Designing a minibinder against a VapC family toxin

The target is a VapC family toxin from a type II toxin-antitoxin system of a candidate division NC10 bacterium. The site is made of helices and loops, with a small contribution from a strand, and it presents a mixture of charged side chains, nonpolar ones and exposed backbone.

Target sequence: MSVGEYVTDTQALLRYSGLSAGRLSPPARRIFRRCEEGRDNIIVPTIVAWETGLLAEDGAITLRPSFAQWWDTLASIPNYNIHPLDIEVVKAAYGLTILTDPSDRLIVATALALDLPLITADSRITDSGLVRVVW

We begin with this 82-residue minibinder: NREENKKLLFAFLEAHGIEVNPESFENVLWLLEDLKEYAAGRTPEEALAFFGGAKMYHLFLVNHGFDDEQIEAFFDMVIESQ

Every structure and outcome here is a computer prediction, not a measurement.

At the start, the binder's helix 2 runs past the target's R23, R29 and R33. Its helix 3 touches target E36 and E37, while helix 4 lies against target residues Y16 to L19, T62, R64, W70, T73, L74, I77 and Y80. All changes are made in the binder. Each trial builds on the current lead, initially the starting design, and is compared with it.

Trial 1. We change helix 4 with Y57K, L59M and N63P. Binder Y57 rests on target Y16, and L59 on target W70 and T73. Binder N63 touches target L19 and hydrogen-bonds to the backbone of target T62 and R64. The variant ranks far worse, with no reliable placement on the target. Proline cannot make asparagine's side-chain hydrogen bonds and tends to disrupt helices, so it is a suspect, but the changes cannot be separated here.

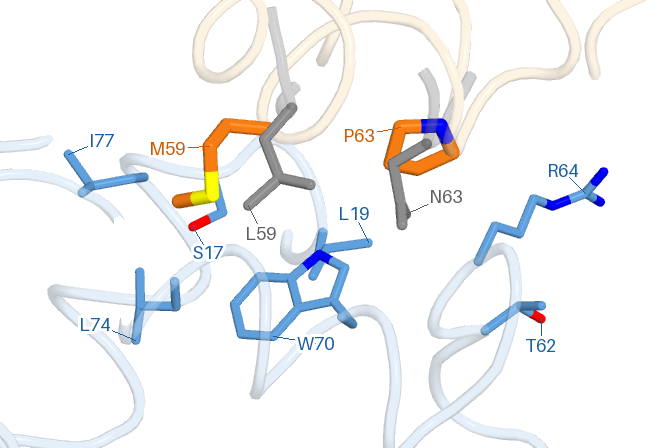
Binder changes N63P and L59M near target L19, T62, R64, W70 and L74, with old side chains in gray, new ones in orange and target residues in blue. Only one of the repeated predictions is pictured each time, with dashes for its possible hydrogen bonds; the discussion ignores those that don't recur across predictions.

Trial 2. L59V alone shortens the leucine that lies against target W70 and T73. The ranking is about the same, and the current lead stays. Valine keeps the contact with W70 but no longer reaches T73, which suggests that this much nonpolar contact is enough.

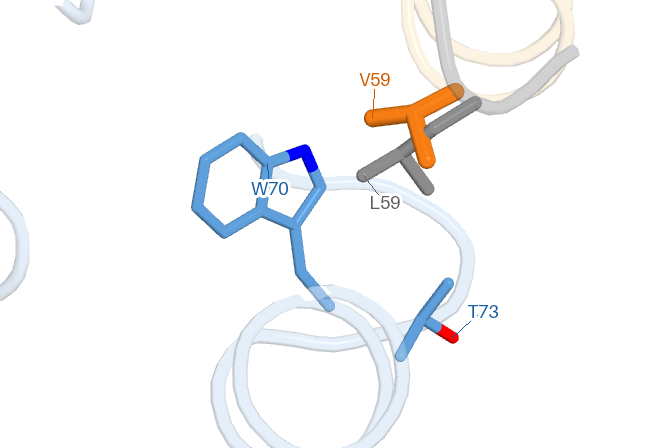
Binder change L59V beside target W70 and T73.

Trial 3. D34Y, F50R and H64N come together. In helix 2, D34 forms a salt bridge with target R29. In helix 3, F50 lies across target E36 and E37, and in helix 4, H64 hydrogen-bonds to the backbone of target G18. This design ranks worse. Its position on the target is uncertain, so we cannot read new contacts. Losing an acid beside the target's arginines could matter, but so could either other change.

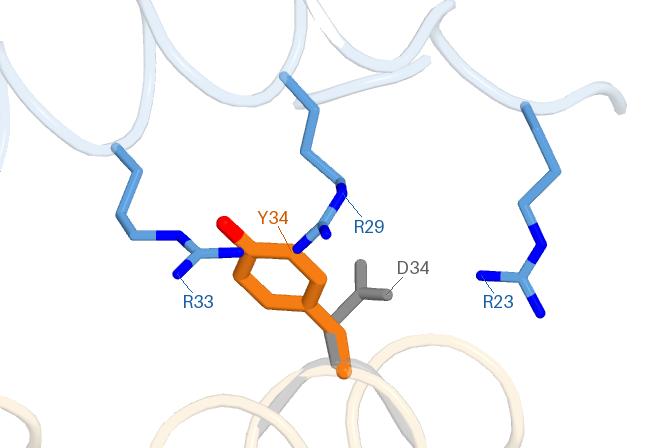
Binder change D34Y, overlaid on the earlier design's pose, with target R23, R29 and R33.

Trial 4. Now Y57K is made by itself, replacing the ring that rests on target Y16. It ranks level with the current lead and is not kept. Lysine still lies against Y16, probably using its long hydrocarbon stem in place of the ring. The drop in trial 1 therefore points toward L59M, N63P or the combination of changes.

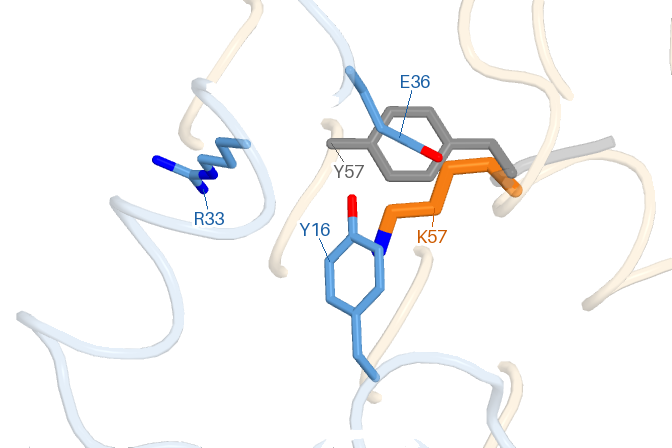
Binder change Y57K with target Y16, R33 and E36.

Trial 5. The changes are N27D, A54V and G65A. In helix 2, N27 hydrogen-bonds to the backbone of target G18. The other two sit in loops, A54 against target E36 and G65 just grazing target R64. The result ranks worse, and the model cannot settle on a binding arrangement. Aspartate lacks asparagine's side-chain hydrogen-bond donor, and the larger loop residues might crowd their neighbors, but these are only possibilities.

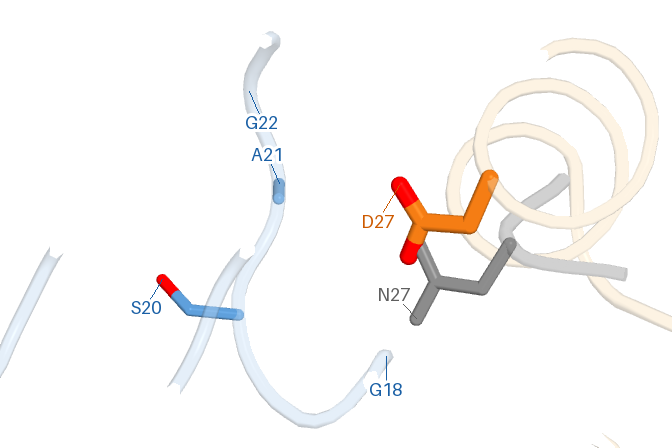
Binder change N27D beside target G18, S20, A21 and G22.

Trial 6. N27I puts a branched hydrocarbon in place of that same asparagine, the one bonded to the backbone of target G18. It ranks far better and becomes the current lead. Isoleucine gives up the hydrogen bond and settles against target G18 and A21. These small residues leave the loop's surface accessible, and covering it with a nonpolar side chain seems to be worth more than a hydrogen bond that must compete with water.

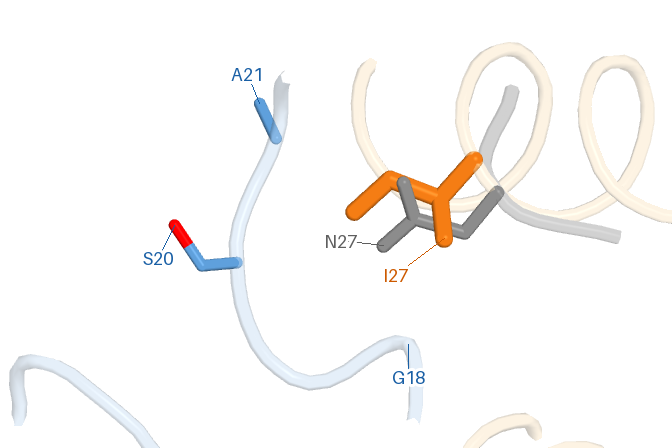
Binder change N27I beside target G18, S20 and A21.

Trial 7. With I27 in place, we try R42H, F60Q and G65E. Loop residues R42 and G65 only brush target E37 and R64, respectively, while F60 in helix 4 covers target S17 and G18. The combination ranks far worse. Binder H42 has no lasting contact, Q60 stays on S17 and G18 and bonds to the backbone of target Y16, and E65 makes a salt bridge with target R64. Binder D34 also pairs with target R33, while N63 loses its bond to target T62. The new polar contacts apparently fail to offset what is lost, perhaps chiefly the phenyl ring.

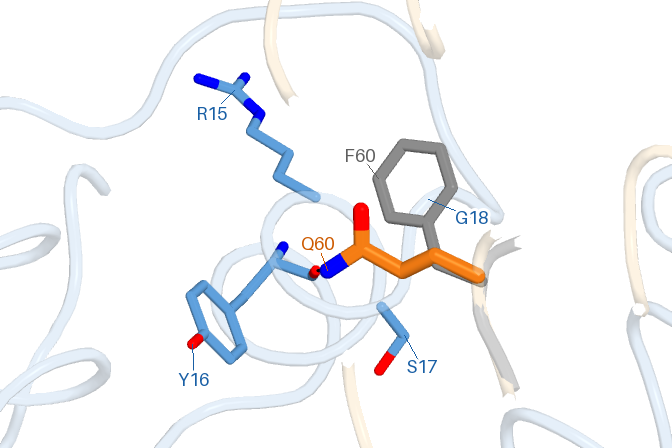
Binder change F60Q with target R15, Y16, S17 and G18.

Trial 8. F60Q now joins Y38D and V62D. Besides F60 on target S17 and G18, this involves Y38 in helix 2, which lies on target R33 and hydrogen-bonds to target E37, and V62 in helix 4, which hardly reaches target R64. Against the current lead, it ranks far worse. Binder D38 forms a salt bridge with R33 but drops the bond to E37, and D62 remains marginal. Q60 again bonds to the backbone of target Y16 but leaves G18, and binder I27 slips off target A21. Removing two aromatic rings may be the cost, though no single change can be blamed.

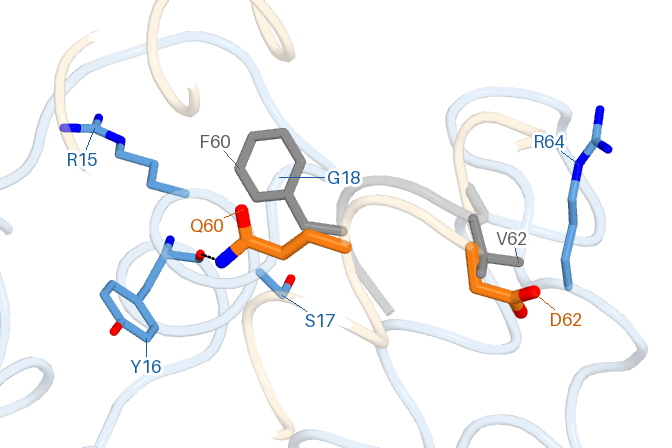
Binder changes F60Q and V62D with target Y16, S17, G18 and R64.

Trial 9. F60S alone replaces the ring over target S17 and G18 with a small hydroxyl side chain. This too ranks far worse. Serine hydrogen-bonds to the backbone of S17 but no longer covers the patch. Elsewhere, binder W30 loses touch with target G22, and D34 pairs with target R33. With position 60 isolated, we can infer that a broad nonpolar face serves better here than a polar group, which also fits both glutamine variants.

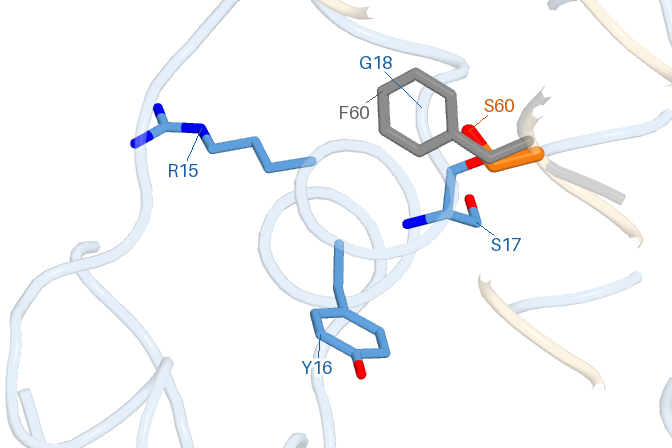
Binder change F60S with target R15, Y16, S17 and G18.

Trial 10. D34E lengthens an acid in helix 2 that, in the current lead, makes a backbone hydrogen bond with target R33. The ranking hardly moves, so D34 stays. Glutamate lies against target R29 and forms salt bridges with both R29 and R33. Such exposed ion pairs may gain little, since water already solvates the charges well.

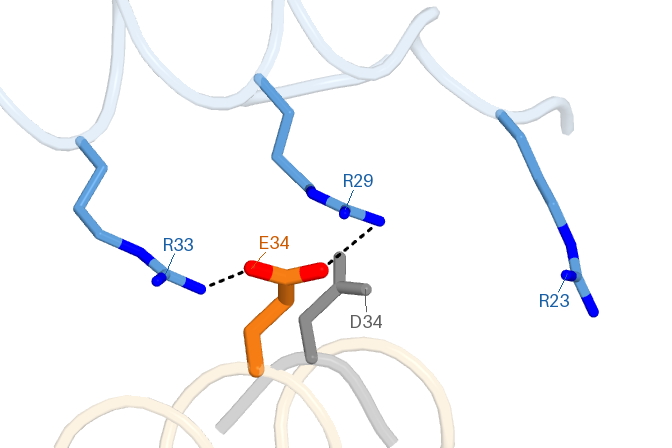
Binder change D34E among target R23, R29 and R33.

Trial 11. Y38R replaces the tyrosine that leans on target R33 and hydrogen-bonds to target E37. The design ranks far worse. Arginine touches both residues and makes a salt bridge with E37, and binder D34 gains one with R33. But the new positive charge sits close to R33's own. That repulsion, along with the loss of the ring, probably outweighs the new pairs.

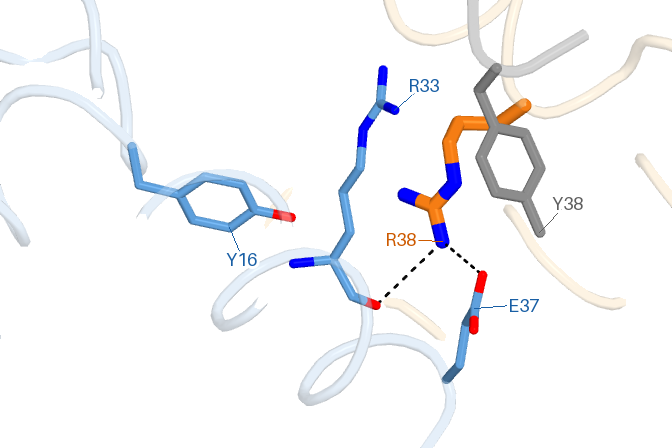
Binder change Y38R with target Y16, R33 and E37.

Trial 12. Next come E33W, Y38K and L59I. Binder E33, in helix 2, has no persistent target contact in the current lead. Y38 meets target R33 and E37, and L59 meets target W70 and T73. Together they rank far worse, leaving no trustworthy model of the complex. Lysine at 38 could repeat the charge problem of trial 11, although the other changes may contribute.

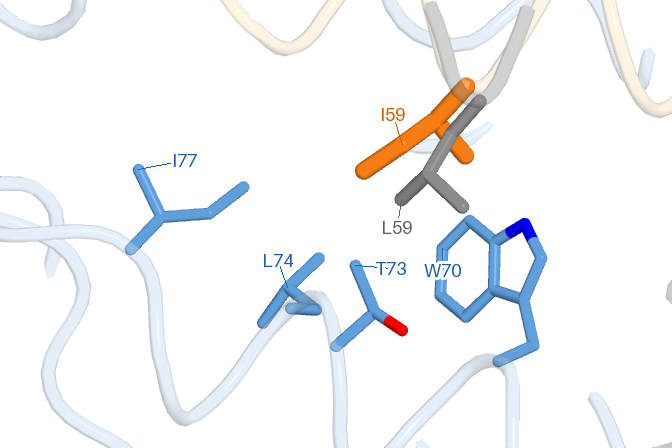
Binder change L59I, overlaid on the earlier design's pose, with target W70, T73, L74 and I77.

Trial 13. E33D shortens that same unengaged binder glutamate while keeping its charge. It ranks about the same and is not carried forward. Aspartate forms a salt bridge with target R23, while binder N63 loses contact with target L19. As in trial 10, an added surface ion pair brings no clear predicted benefit.

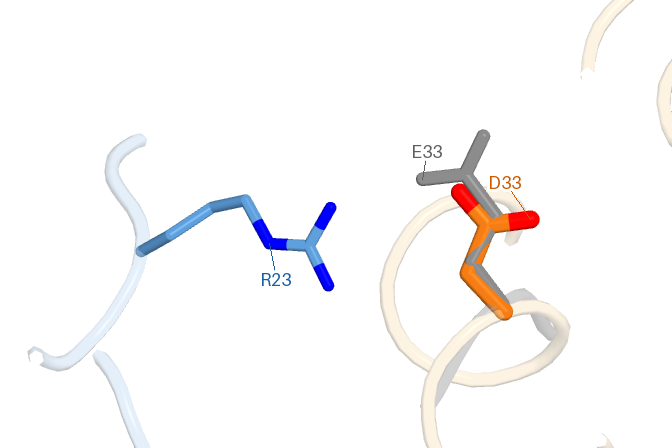
Binder change E33D beside target R23.

Trial 14. M56F changes a helix 4 methionine nestled among target Y16, S17, E36, L74, I77 and Y80, with a backbone hydrogen bond to E36. The variant ranks worse. Phenylalanine touches the same residues, but the hydrogen bond disappears, and binder D34 pairs with target R33. A rigid ring may fit this pocket less comfortably than flexible methionine, nudging the backbone out of place.

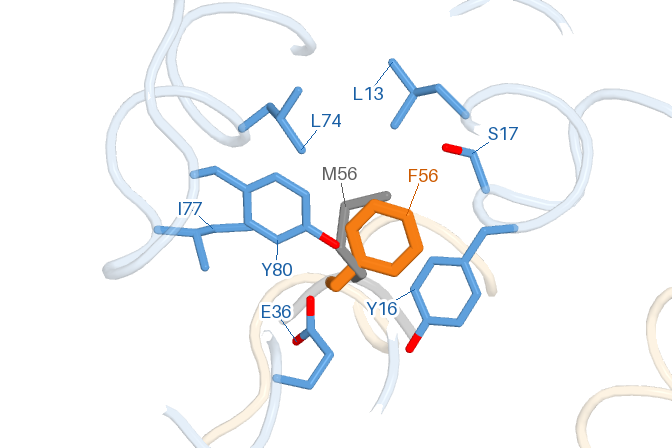
Binder change M56F among target Y16, S17, E36, L74, I77 and Y80.

Trial 15. V62Q, N63D and G65W alter the end of helix 4 and the following loop. V62 and G65 only skim target R64, whereas N63 touches target L19 and R64 and hydrogen-bonds to the backbone of target T62 and R64. The outcome ranks far worse, without a dependable binding position. Aspartate cannot donate hydrogen bonds to backbone carbonyls as asparagine can, which would fit trial 1, but the bulky tryptophan is another suspect.

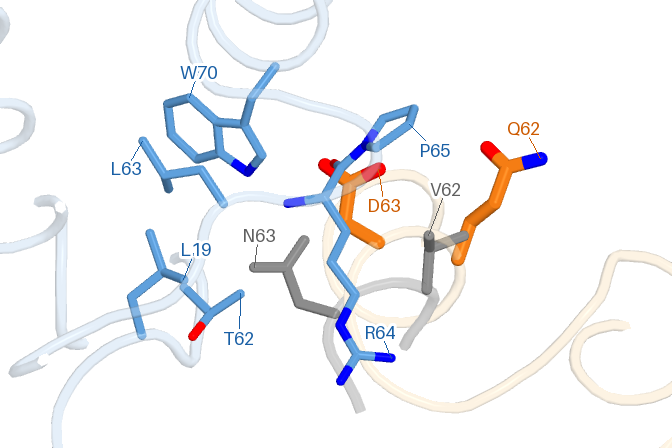
Binder changes N63D and V62Q, overlaid on the earlier design's pose, with target L19, T62, L63, R64 and W70.

Trial 16. W30N swaps a large ring in helix 2, lying over target A21, G22 and R23, for a small amide. It ranks better, and we have a new current lead. Asparagine touches R23 and hydrogen-bonds to it. Binder D34 gains a salt bridge with R23, while N63 leaves target L19. This part of the loop seems to suit a smaller polar partner, which may give R23 room to reach the binder's acids.

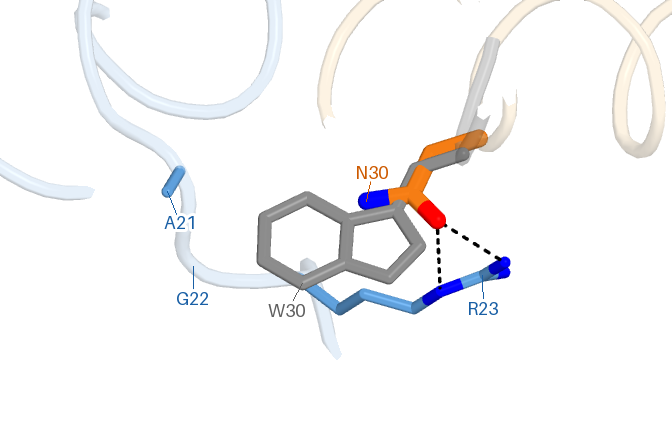
Binder change W30N beside target A21, G22 and R23.

Trial 17. N30E is combined with G52R in helix 3 and F75Y in helix 5. Binder N30 touches and hydrogen-bonds to target R23, while G52 and F75 have no regular contact with the target. This design ranks better, and all three changes are kept. Glutamate lies along target G22 and R23 and bonds to the backbone of G22, while R52 and Y75 still make no steady contact. Elsewhere, binder F50 reaches target R33, K55 makes a backbone hydrogen bond with target E36, and L59 reaches target L74. Glutamate's fit to the loop is a plausible reason, but the other changes could help by shaping the binder itself.

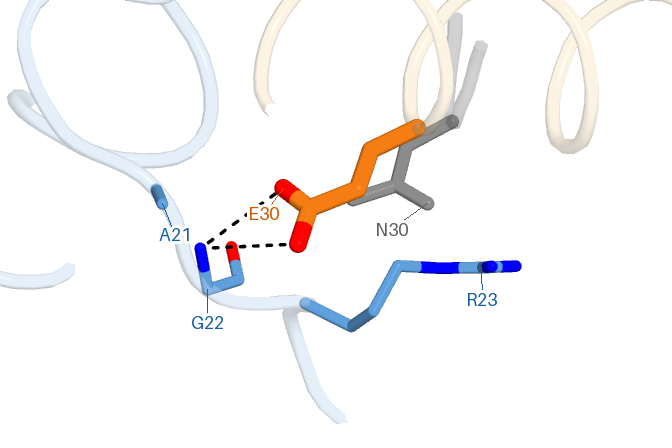
Binder change N30E beside target A21, G22 and R23.

The design from trial 17 is the best overall. It differs from the start by N27I, W30E, G52R and F75Y, ranks far better, and has a confidently predicted interface.

Final sequence: NREENKKLLFAFLEAHGIEVNPESFEIVLELLEDLKEYAAGRTPEEALAFFRGAKMYHLFLVNHGFDDEQIEAFYDMVIESQ

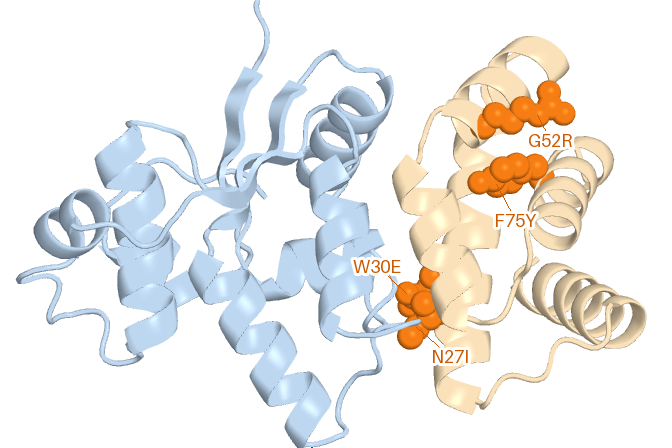
The whole final complex, with the target in pale blue, the binder in pale orange and the side chains that differ from the start as orange spheres.

So what does this target want from a binder? Along the target loop from G18 to R23, the predictions favor a nonpolar isoleucine at binder position 27, covering target G18, S20 and A21, and a polar residue such as asparagine or glutamate at 30, facing target G22 and R23. Binder acids at 33, 34 and 37 complement the target's arginines, although swapping aspartate and glutamate at 33 or 34 makes little difference. Beside target R33, tyrosine is favored at binder position 38, and positive charge is best avoided.

In helix 4, the predictions favor flexible methionine at 56 in the pocket by target Y16, L74 and Y80, and phenylalanine at 60 over target S17 and G18. Binder positions 57 and 59 are more forgiving, accepting lysine and valine, respectively. Binder N63 and H64 bond to the target's backbone and F50 lies across target R33, E36 and E37, so keeping them is prudent, though none was changed alone. Above all, the predictions argue against trading the rings at 38 and 60 for a new salt bridge or hydrogen bond.